Researcher: An arginine on one of the target's helices stands out, with hydrogen bonds from the binder converging on it. The target is a ThiI AANH domain-containing protein from a Candidatus Woesearchaeota archaeon, and the binder is a nanobody, numbered sequentially along its chain.

Target: MHKALCLISGGYDSPVASSIIKERFEPIALHFSIQPFTDSKPELKTKNICKLLGIKKIYVISAGKLFAEIVNKCNHRYYYVLSKRLMLRIAEKIARKERCSFIVTGESLGQVSSQTLDNLTLIDKAAKLTVLRPLLAYDKNEIISMSKDLCLYEISTGPEVCDRLGPKNPKTRCNEKSIKEEERKLSIPNLVSNGVKNAKCEYIH

Starting nanobody: QVQLVESGGGLVQAGGSLRLSCAASGSIPFIIMEGWYRQAPGKQRELVAAIFFLGRINYADSVKGRFTLSRDNAKNTVYLQMNSLKPEDTAVYYCNVFNRGSYWGQGTQVTVSS

A model of the two together, with the target as the first chain:
Amino acid sequence: MHKALCLISGGYDSPVASSIIKERFEPIALHFSIQPFTDSKPELKTKNICKLLGIKKIYVISAGKLFAEIVNKCNHRYYYVLSKRLMLRIAEKIARKERCSFIVTGESLGQVSSQTLDNLTLIDKAAKLTVLRPLLAYDKNEIISMSKDLCLYEISTGPEVCDRLGPKNPKTRCNEKSIKEEERKLSIPNLVSNGVKNAKCEYIH
Amino acid sequence: QVQLVESGGGLVQAGGSLRLSCAASGSIPFIIMEGWYRQAPGKQRELVAAIFFLGRINYADSVKGRFTLSRDNAKNTVYLQMNSLKPEDTAVYYCNVFNRGSYWGQGTQVTVSS
């Protein structure tokens, strides 16, 4: 069975997306931890979700400093697009190391103001490896209903930790020129290398 | 329930061409990926070509430059144009639509003689 690298946070979306993908692909989990900007609860929740889903391998990346560099050097309104592009670049390196055919995210259109088609297209371009977005056309109530059907709802409903690095007024319609200009303020190759180097592989069970 | 109907398989000499068609009997919502898999005798089913929601098309390395995937949205039909066929392309070709569940065609045999 072909493998897929599933980006899993502590929320509802990514566990449901991963459960759908399990039917066709062997999932490997990747979690970006933003401690110390959050506590350890999202990481612990993610490992428990992996156990429930039967995902046996997880990569955890301490990414707080990487994302803080985006906040410090770039226009904060672009944070979500820039951080997700960085996440996909790092994920692609790990996916290729693990010989995954795809990256999987729990992204959906219009669920939050920064998840527009324009922004998702720019995020998608950050990786050459294809990203599967099983929930892209689903609304929040449908995703919650699927979470309950999969018995993931209770573990996913613990205290949600807002992304403390994100802006209050994110840019909803970014363009490629502006994103590339913001990325020139960063050393993308160094950030990617540091993310991959800091990745810790753990086995569940 | 929606059915996938495949056509266009057959016997062809090496270097030849075939065009596979996969028509859906109705609309399938929330498609993650759709395209073609193949399975040669004694081998695992492998992805040949697929189109994804944002329009990206992936090809297996073994078929890049020779096969072209396309979609006719009005007909709910996916096509696989197979050119410069080789004996190693011999397999049963399966149309697939993957959403929350999975839809498979019954398979169509492609045989490439040397």

Modeller: That is the target's Arg24, bonded to the binder's Tyr37, Asn96 and Ser102. Every structure and binding effect here is inferred by computation, not observed. Each step makes swaps in the parent sequence, the best nanobody so far, and is compared with it.

Researcher: What about F53Y+S102I? Phe53 in CDR2 rests on the target's Leu136, and Ser102 in CDR3 bonds to Arg24.

Modeller: The pair comes out far behind in the prediction, with no reliable binding arrangement. Isoleucine cannot supply serine's hydrogen bond, and tyrosine brings a hydroxyl toward a greasy patch, so either could be responsible.

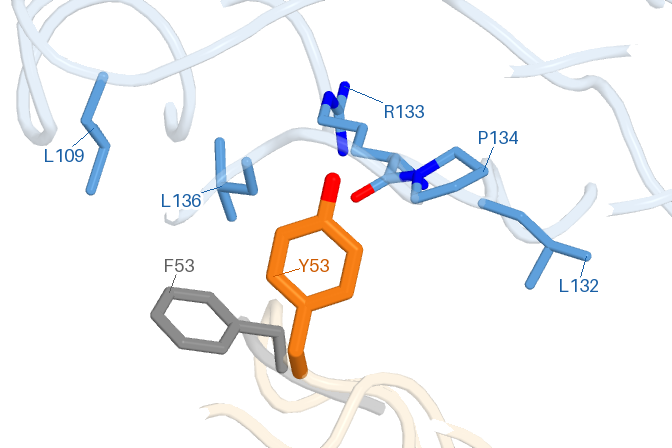
F53Y laid onto the parent's pose near target Pro134 and Leu136, with the old side chain gray, the new one orange and target residues blue. Dashes in these pictures mark polar contacts in a single prediction; a bond that most other predictions lack is treated as absent in the text.

Researcher: And F30M+R56T? Phe30 in CDR1 lies against the target's Ala137 and Tyr138. Arg56 in CDR2 forms a salt bridge with target Asp124, touches Thr130 and bonds to the backbone of Asp124, Ala127 and Lys128.

Modeller: The prediction puts this far behind, and the docking is uncertain. Threonine lacks arginine's reach and charge, though the lost ring at 30 may also matter.

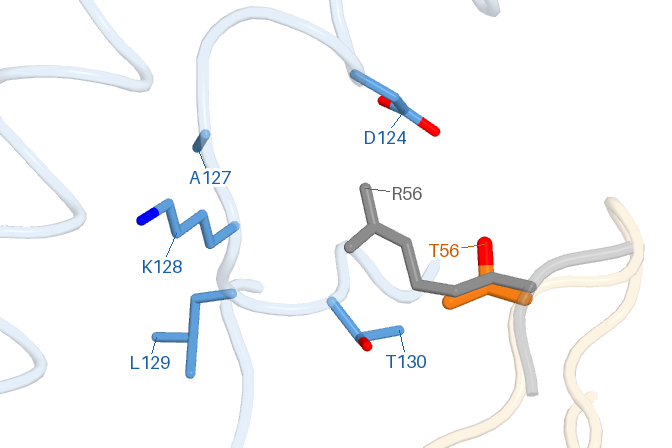
R56T beside target Asp124, Ala127, Lys128 and Thr130.

Researcher: F52L changes a CDR2 ring that covers the target's Phe102, Thr130 and Leu132.

Modeller: It comes out behind. Leu52 keeps Thr130 and Leu132 but loses Phe102, which the binder's Met33 picks up. Leucine may be an awkward fit, though the contacts don't settle why.

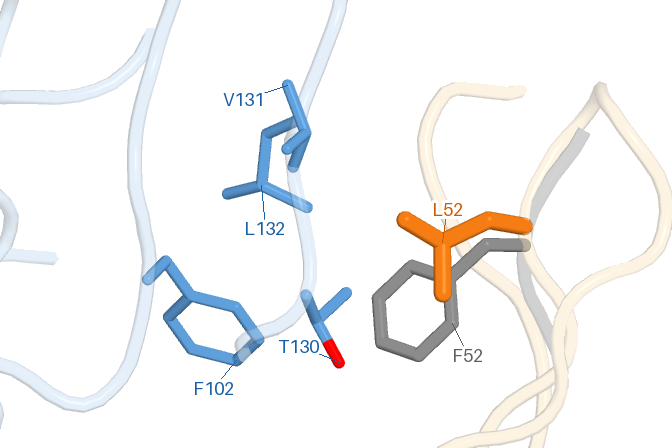
F52L beside target Phe102, Thr130 and Leu132.

Researcher: How does R56S fare, replacing the arginine at the target's Asp124 and the loop beyond?

Modeller: Far behind, without a dependable pose. As a lone swap, it shows that position 56 matters, probably because a long, positive side chain can reach both the acid and the backbone carbonyls.

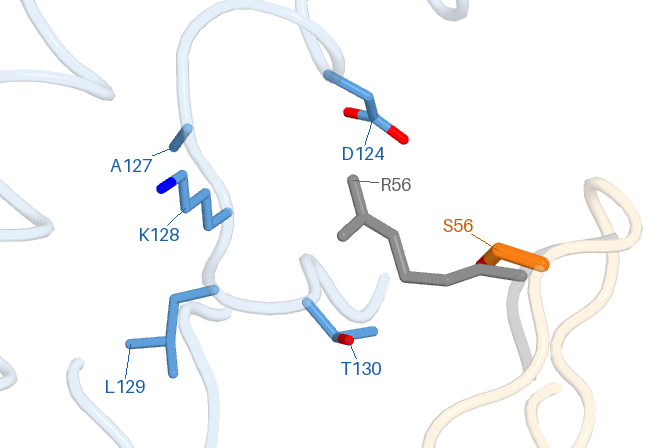
R56S beside target Asp124, Ala127 and Lys128.

Researcher: In CDR2, Leu54 leans on the target's Asp124. What does L54E do?

Modeller: It lands far behind in the prediction and yields no trustworthy complex. Placing one carboxylate beside another plausibly causes repulsion.

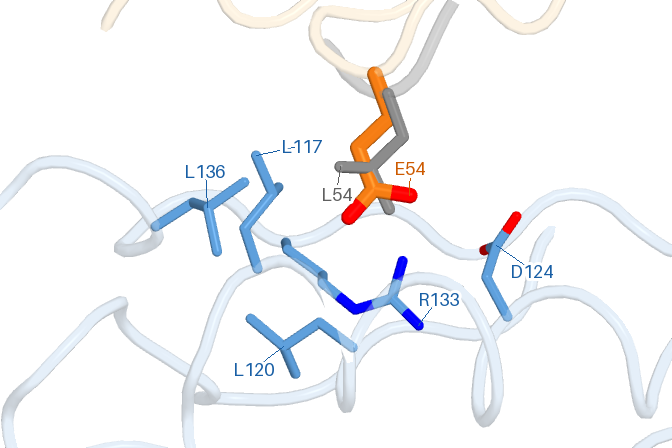
L54E laid onto the parent's pose near target Leu120 and Asp124.

Researcher: L54T+G101K changes that same leucine by Asp124, plus a CDR3 glycine with no lasting target contact.

Modeller: This step also comes out far behind, its placement unresolved. Threonine offers less hydrophobic surface, and replacing glycine may restrict the loop. The effects can't be separated here.

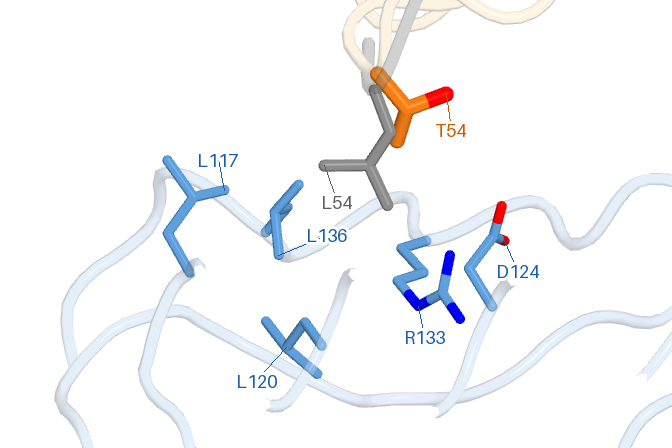
L54T laid onto the parent's pose near target Leu120 and Asp124.

Researcher: What about I32L in CDR1, where isoleucine sits on the target's Leu132 and Pro134?

Modeller: The prediction has it about level, so the parent sequence stays. Leu32 keeps both contacts and adds target Arg133, while the binder's Phe30 and Arg100 shift partners. This spot seems to accept either aliphatic shape.

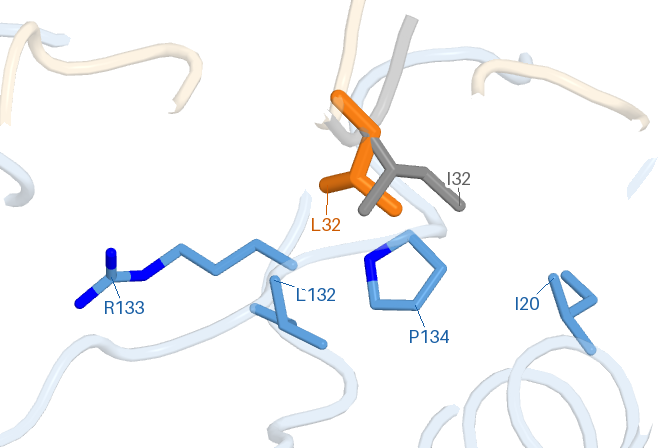
I32L beside target Leu132, Arg133 and Pro134.

Researcher: And L54Y, putting a ring where leucine meets the target's Asp124?

Modeller: It falls far behind, and no convincing pose emerges. Tyrosine may be too bulky against that helix.

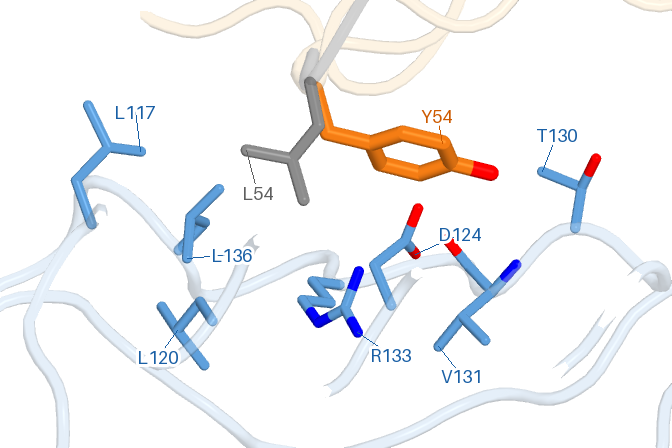
L54Y laid onto the parent's pose near target Leu120, Asp124 and Arg133.

Researcher: I32Y+L54M changes both the isoleucine on the target's Leu132 and Pro134 and the leucine on Asp124.

Modeller: Together they come out behind. Tyr32 keeps those contacts and adds packing and a backbone hydrogen bond with target Arg133, while Met54 trades Asp124 for Leu120. The added contacts don't explain the setback, and neither swap can be singled out.

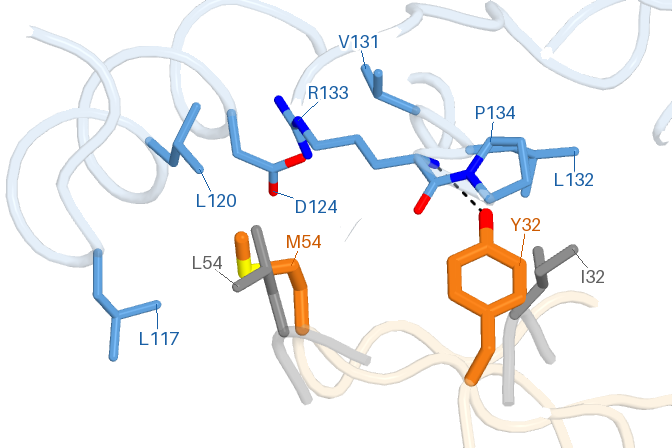
I32Y+L54M near target Leu120, Asp124, Leu132, Arg133 and Pro134.

Researcher: In CDR3, Phe98 presses against the target's Ile20 and Arg24. What happens with F98W?

Modeller: It comes out ahead in the prediction and becomes the parent sequence. Trp98 contacts Arg24 and Pro134, and the binder's Arg100 gains a salt bridge with target Glu142. The broader indole probably fills this hollow better, and its electron-rich face suits an arginine neighbour.

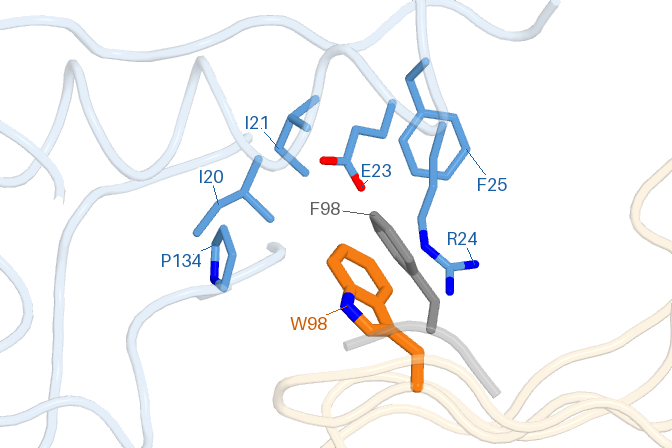
F98W among target Ile20, Arg24, Phe25 and Pro134.

Researcher: F52S removes the ring lying on the target's Phe102, Thr130 and Leu132.

Modeller: The prediction places it ahead, so it is carried forward with Trp98. Ser52 only grazes target Thr130, Val131 and Leu132. The binder's Met33 now reaches Phe102 and Leu132, and framework Leu47 reaches Phe102, although Arg56 loses its bonds to Asp124. A small residue may let its neighbours settle onto the target in a way that phenylalanine and leucine do not.

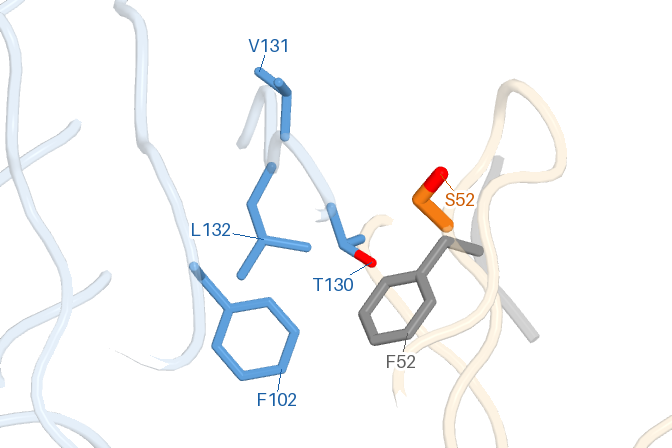
F52S beside target Phe102, Thr130, Val131 and Leu132.

Researcher: Leu54 now touches the target's Leu120 as well as Asp124. How does L54I compare?

Modeller: It comes out far behind. Ile54 keeps Asp124 but misses Leu120. Branching nearer the backbone probably spoils the fit, although that one lost contact hardly explains so large a drop.

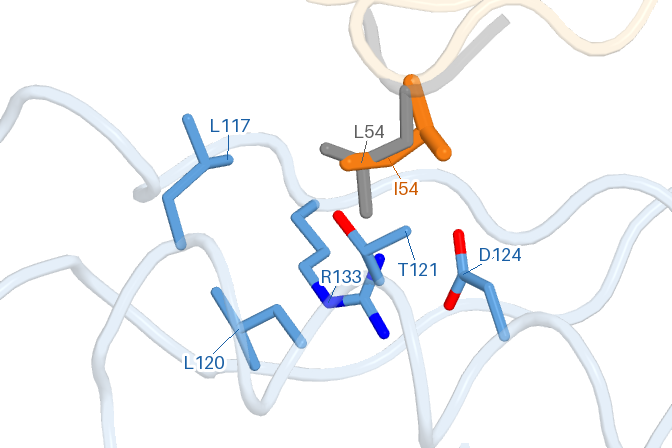
L54I beside target Leu120, Thr121 and Asp124.

Researcher: And L54T alone, replacing that leucine on Leu120 and Asp124?

Modeller: Behind the parent sequence. Thr54 hydrogen-bonds to Asp124 but also misses Leu120, and the binder's Tyr37 loses its bond to Arg24. The new polar contact may partly offset the lost packing, which would fit a smaller setback than isoleucine's.

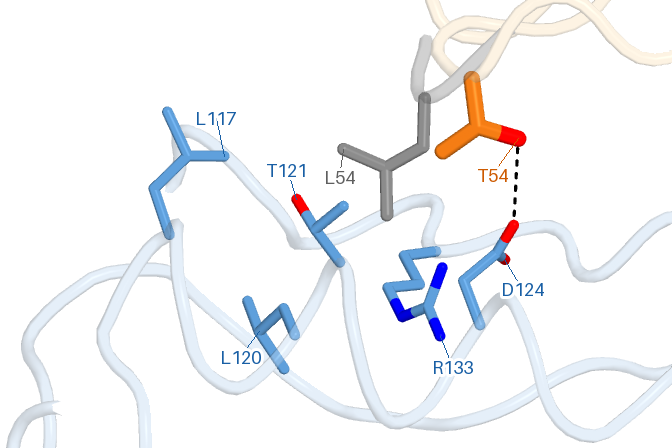
L54T beside target Leu120, Thr121 and Asp124.

Researcher: S52R replaces the serine that brushes the target's Thr130, Val131 and Leu132.

Modeller: The prediction leaves it far behind, with no settled pose. A long, charged side chain likely crowds this largely hydrophobic spot.

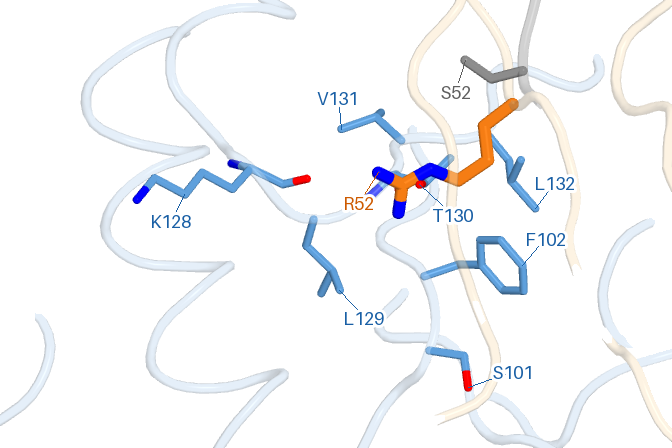
S52R laid onto the parent's pose near target Phe102, Thr130 and Leu132.

Researcher: What about M33L+R56K? Met33 in CDR1 contacts the target's Phe25, Phe102 and Leu132, while Arg56 touches Thr130 and bonds to the Ala127 backbone.

Modeller: This pair comes out ahead, and both swaps join the parent sequence. Leu33 keeps Phe102 and Leu132. Lys56 keeps arginine's contacts, restores the salt bridge and backbone bond to Asp124, and lies against target Lys128. Lysine may suit the space better and leucine may pack more firmly, but neither is tested alone.

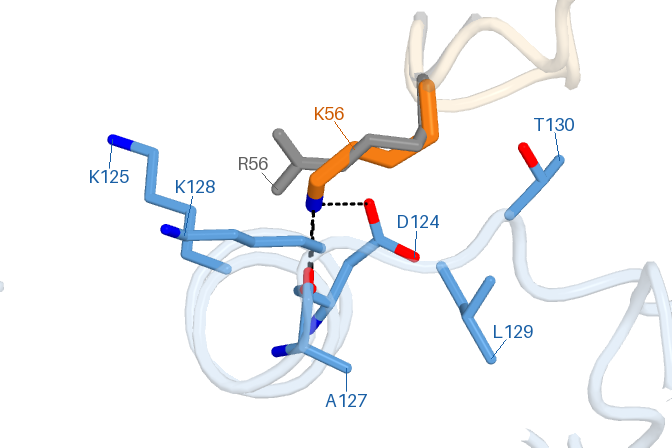
R56K beside target Asp124, Ala127, Lys128 and Thr130.

Researcher: F53D puts an acid where phenylalanine rests on the target's Leu136.

Modeller: It comes out far behind in the prediction. Asp53 still touches Leu136, but the binder's Phe30 loses target Leu109, and Arg100 no longer packs against Ala137. Holding a charge against leucine probably costs hydration with little in return.

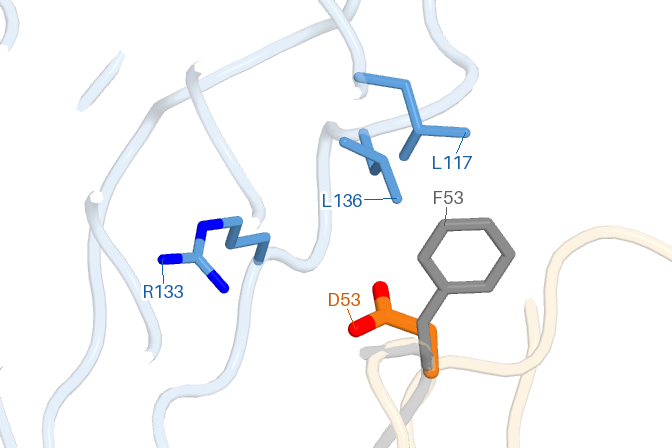
F53D near target Leu117, Arg133 and Leu136.

Researcher: And F30I+L33V? Phe30 spans the target's Leu109, Leu136 and Ala137, and Leu33 meets Phe102 and Leu132.

Modeller: They come out behind. Ile30 loses Leu109, Val33 loses Phe102, and Lys56 gives up its salt bridge. Both smaller side chains seem to fall short, though their shares are unclear.

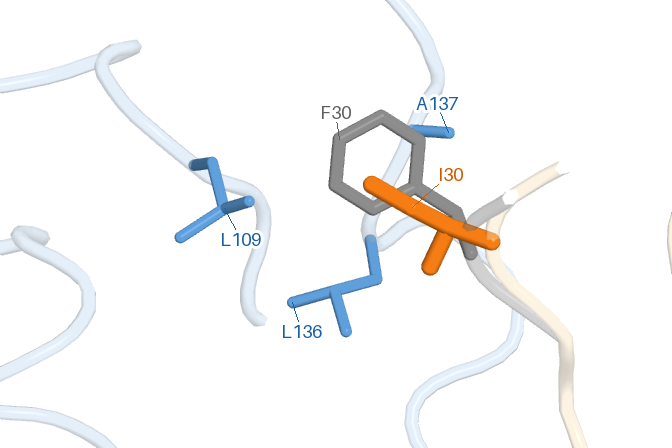
F30I beside target Leu109, Leu136 and Ala137.

Researcher: Which design is best overall?

Modeller: The one carrying M33L+F52S+R56K+F98W. It comes out far ahead of the start in the prediction, with a confidently modelled interface.

Final nanobody: QVQLVESGGGLVQAGGSLRLSCAASGSIPFIILEGWYRQAPGKQRELVAAISFLGKINYADSVKGRFTLSRDNAKNTVYLQMNSLKPEDTAVYYCNVWNRGSYWGQGTQVTVSS

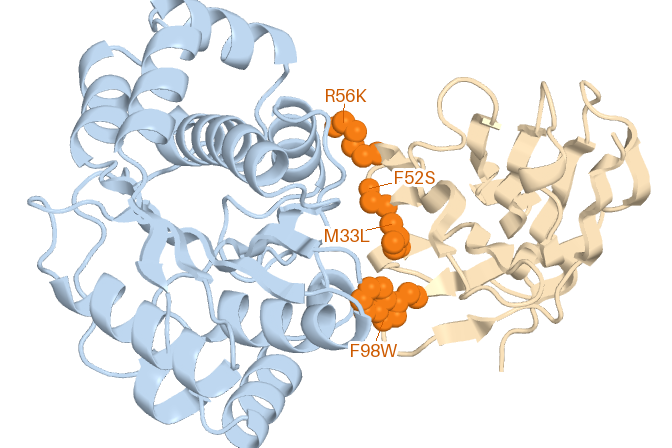
The final complex, with the target pale blue, the binder pale orange and the side chains that differ from the start as orange spheres.

Researcher: So what does this target want from a binder?

Modeller: The predictions favor tryptophan at 98, which in the final model lies against the target's Ile20, Ile21, Arg24 and Phe25, with the binder's Asn96 and Ser102 bonding to Arg24. They favor a long, positive side chain at 56 for Asp124 and the nearby backbone, while Arg100 pairs with target Glu142.

Between these anchors, they favor hydrophobic packing: phenylalanines at 30 and 53 around target Leu136, isoleucine or leucine at 32 on Pro134, and leucines at 33 and 47 on target Phe102. Position 52 does best with a small serine, and no replacement tried matches Leu54 beside Leu120 and Asp124. The predictions argue against acids at 53 or 54, arginine at 52, a short side chain at 56, and a ring or early branching at 54.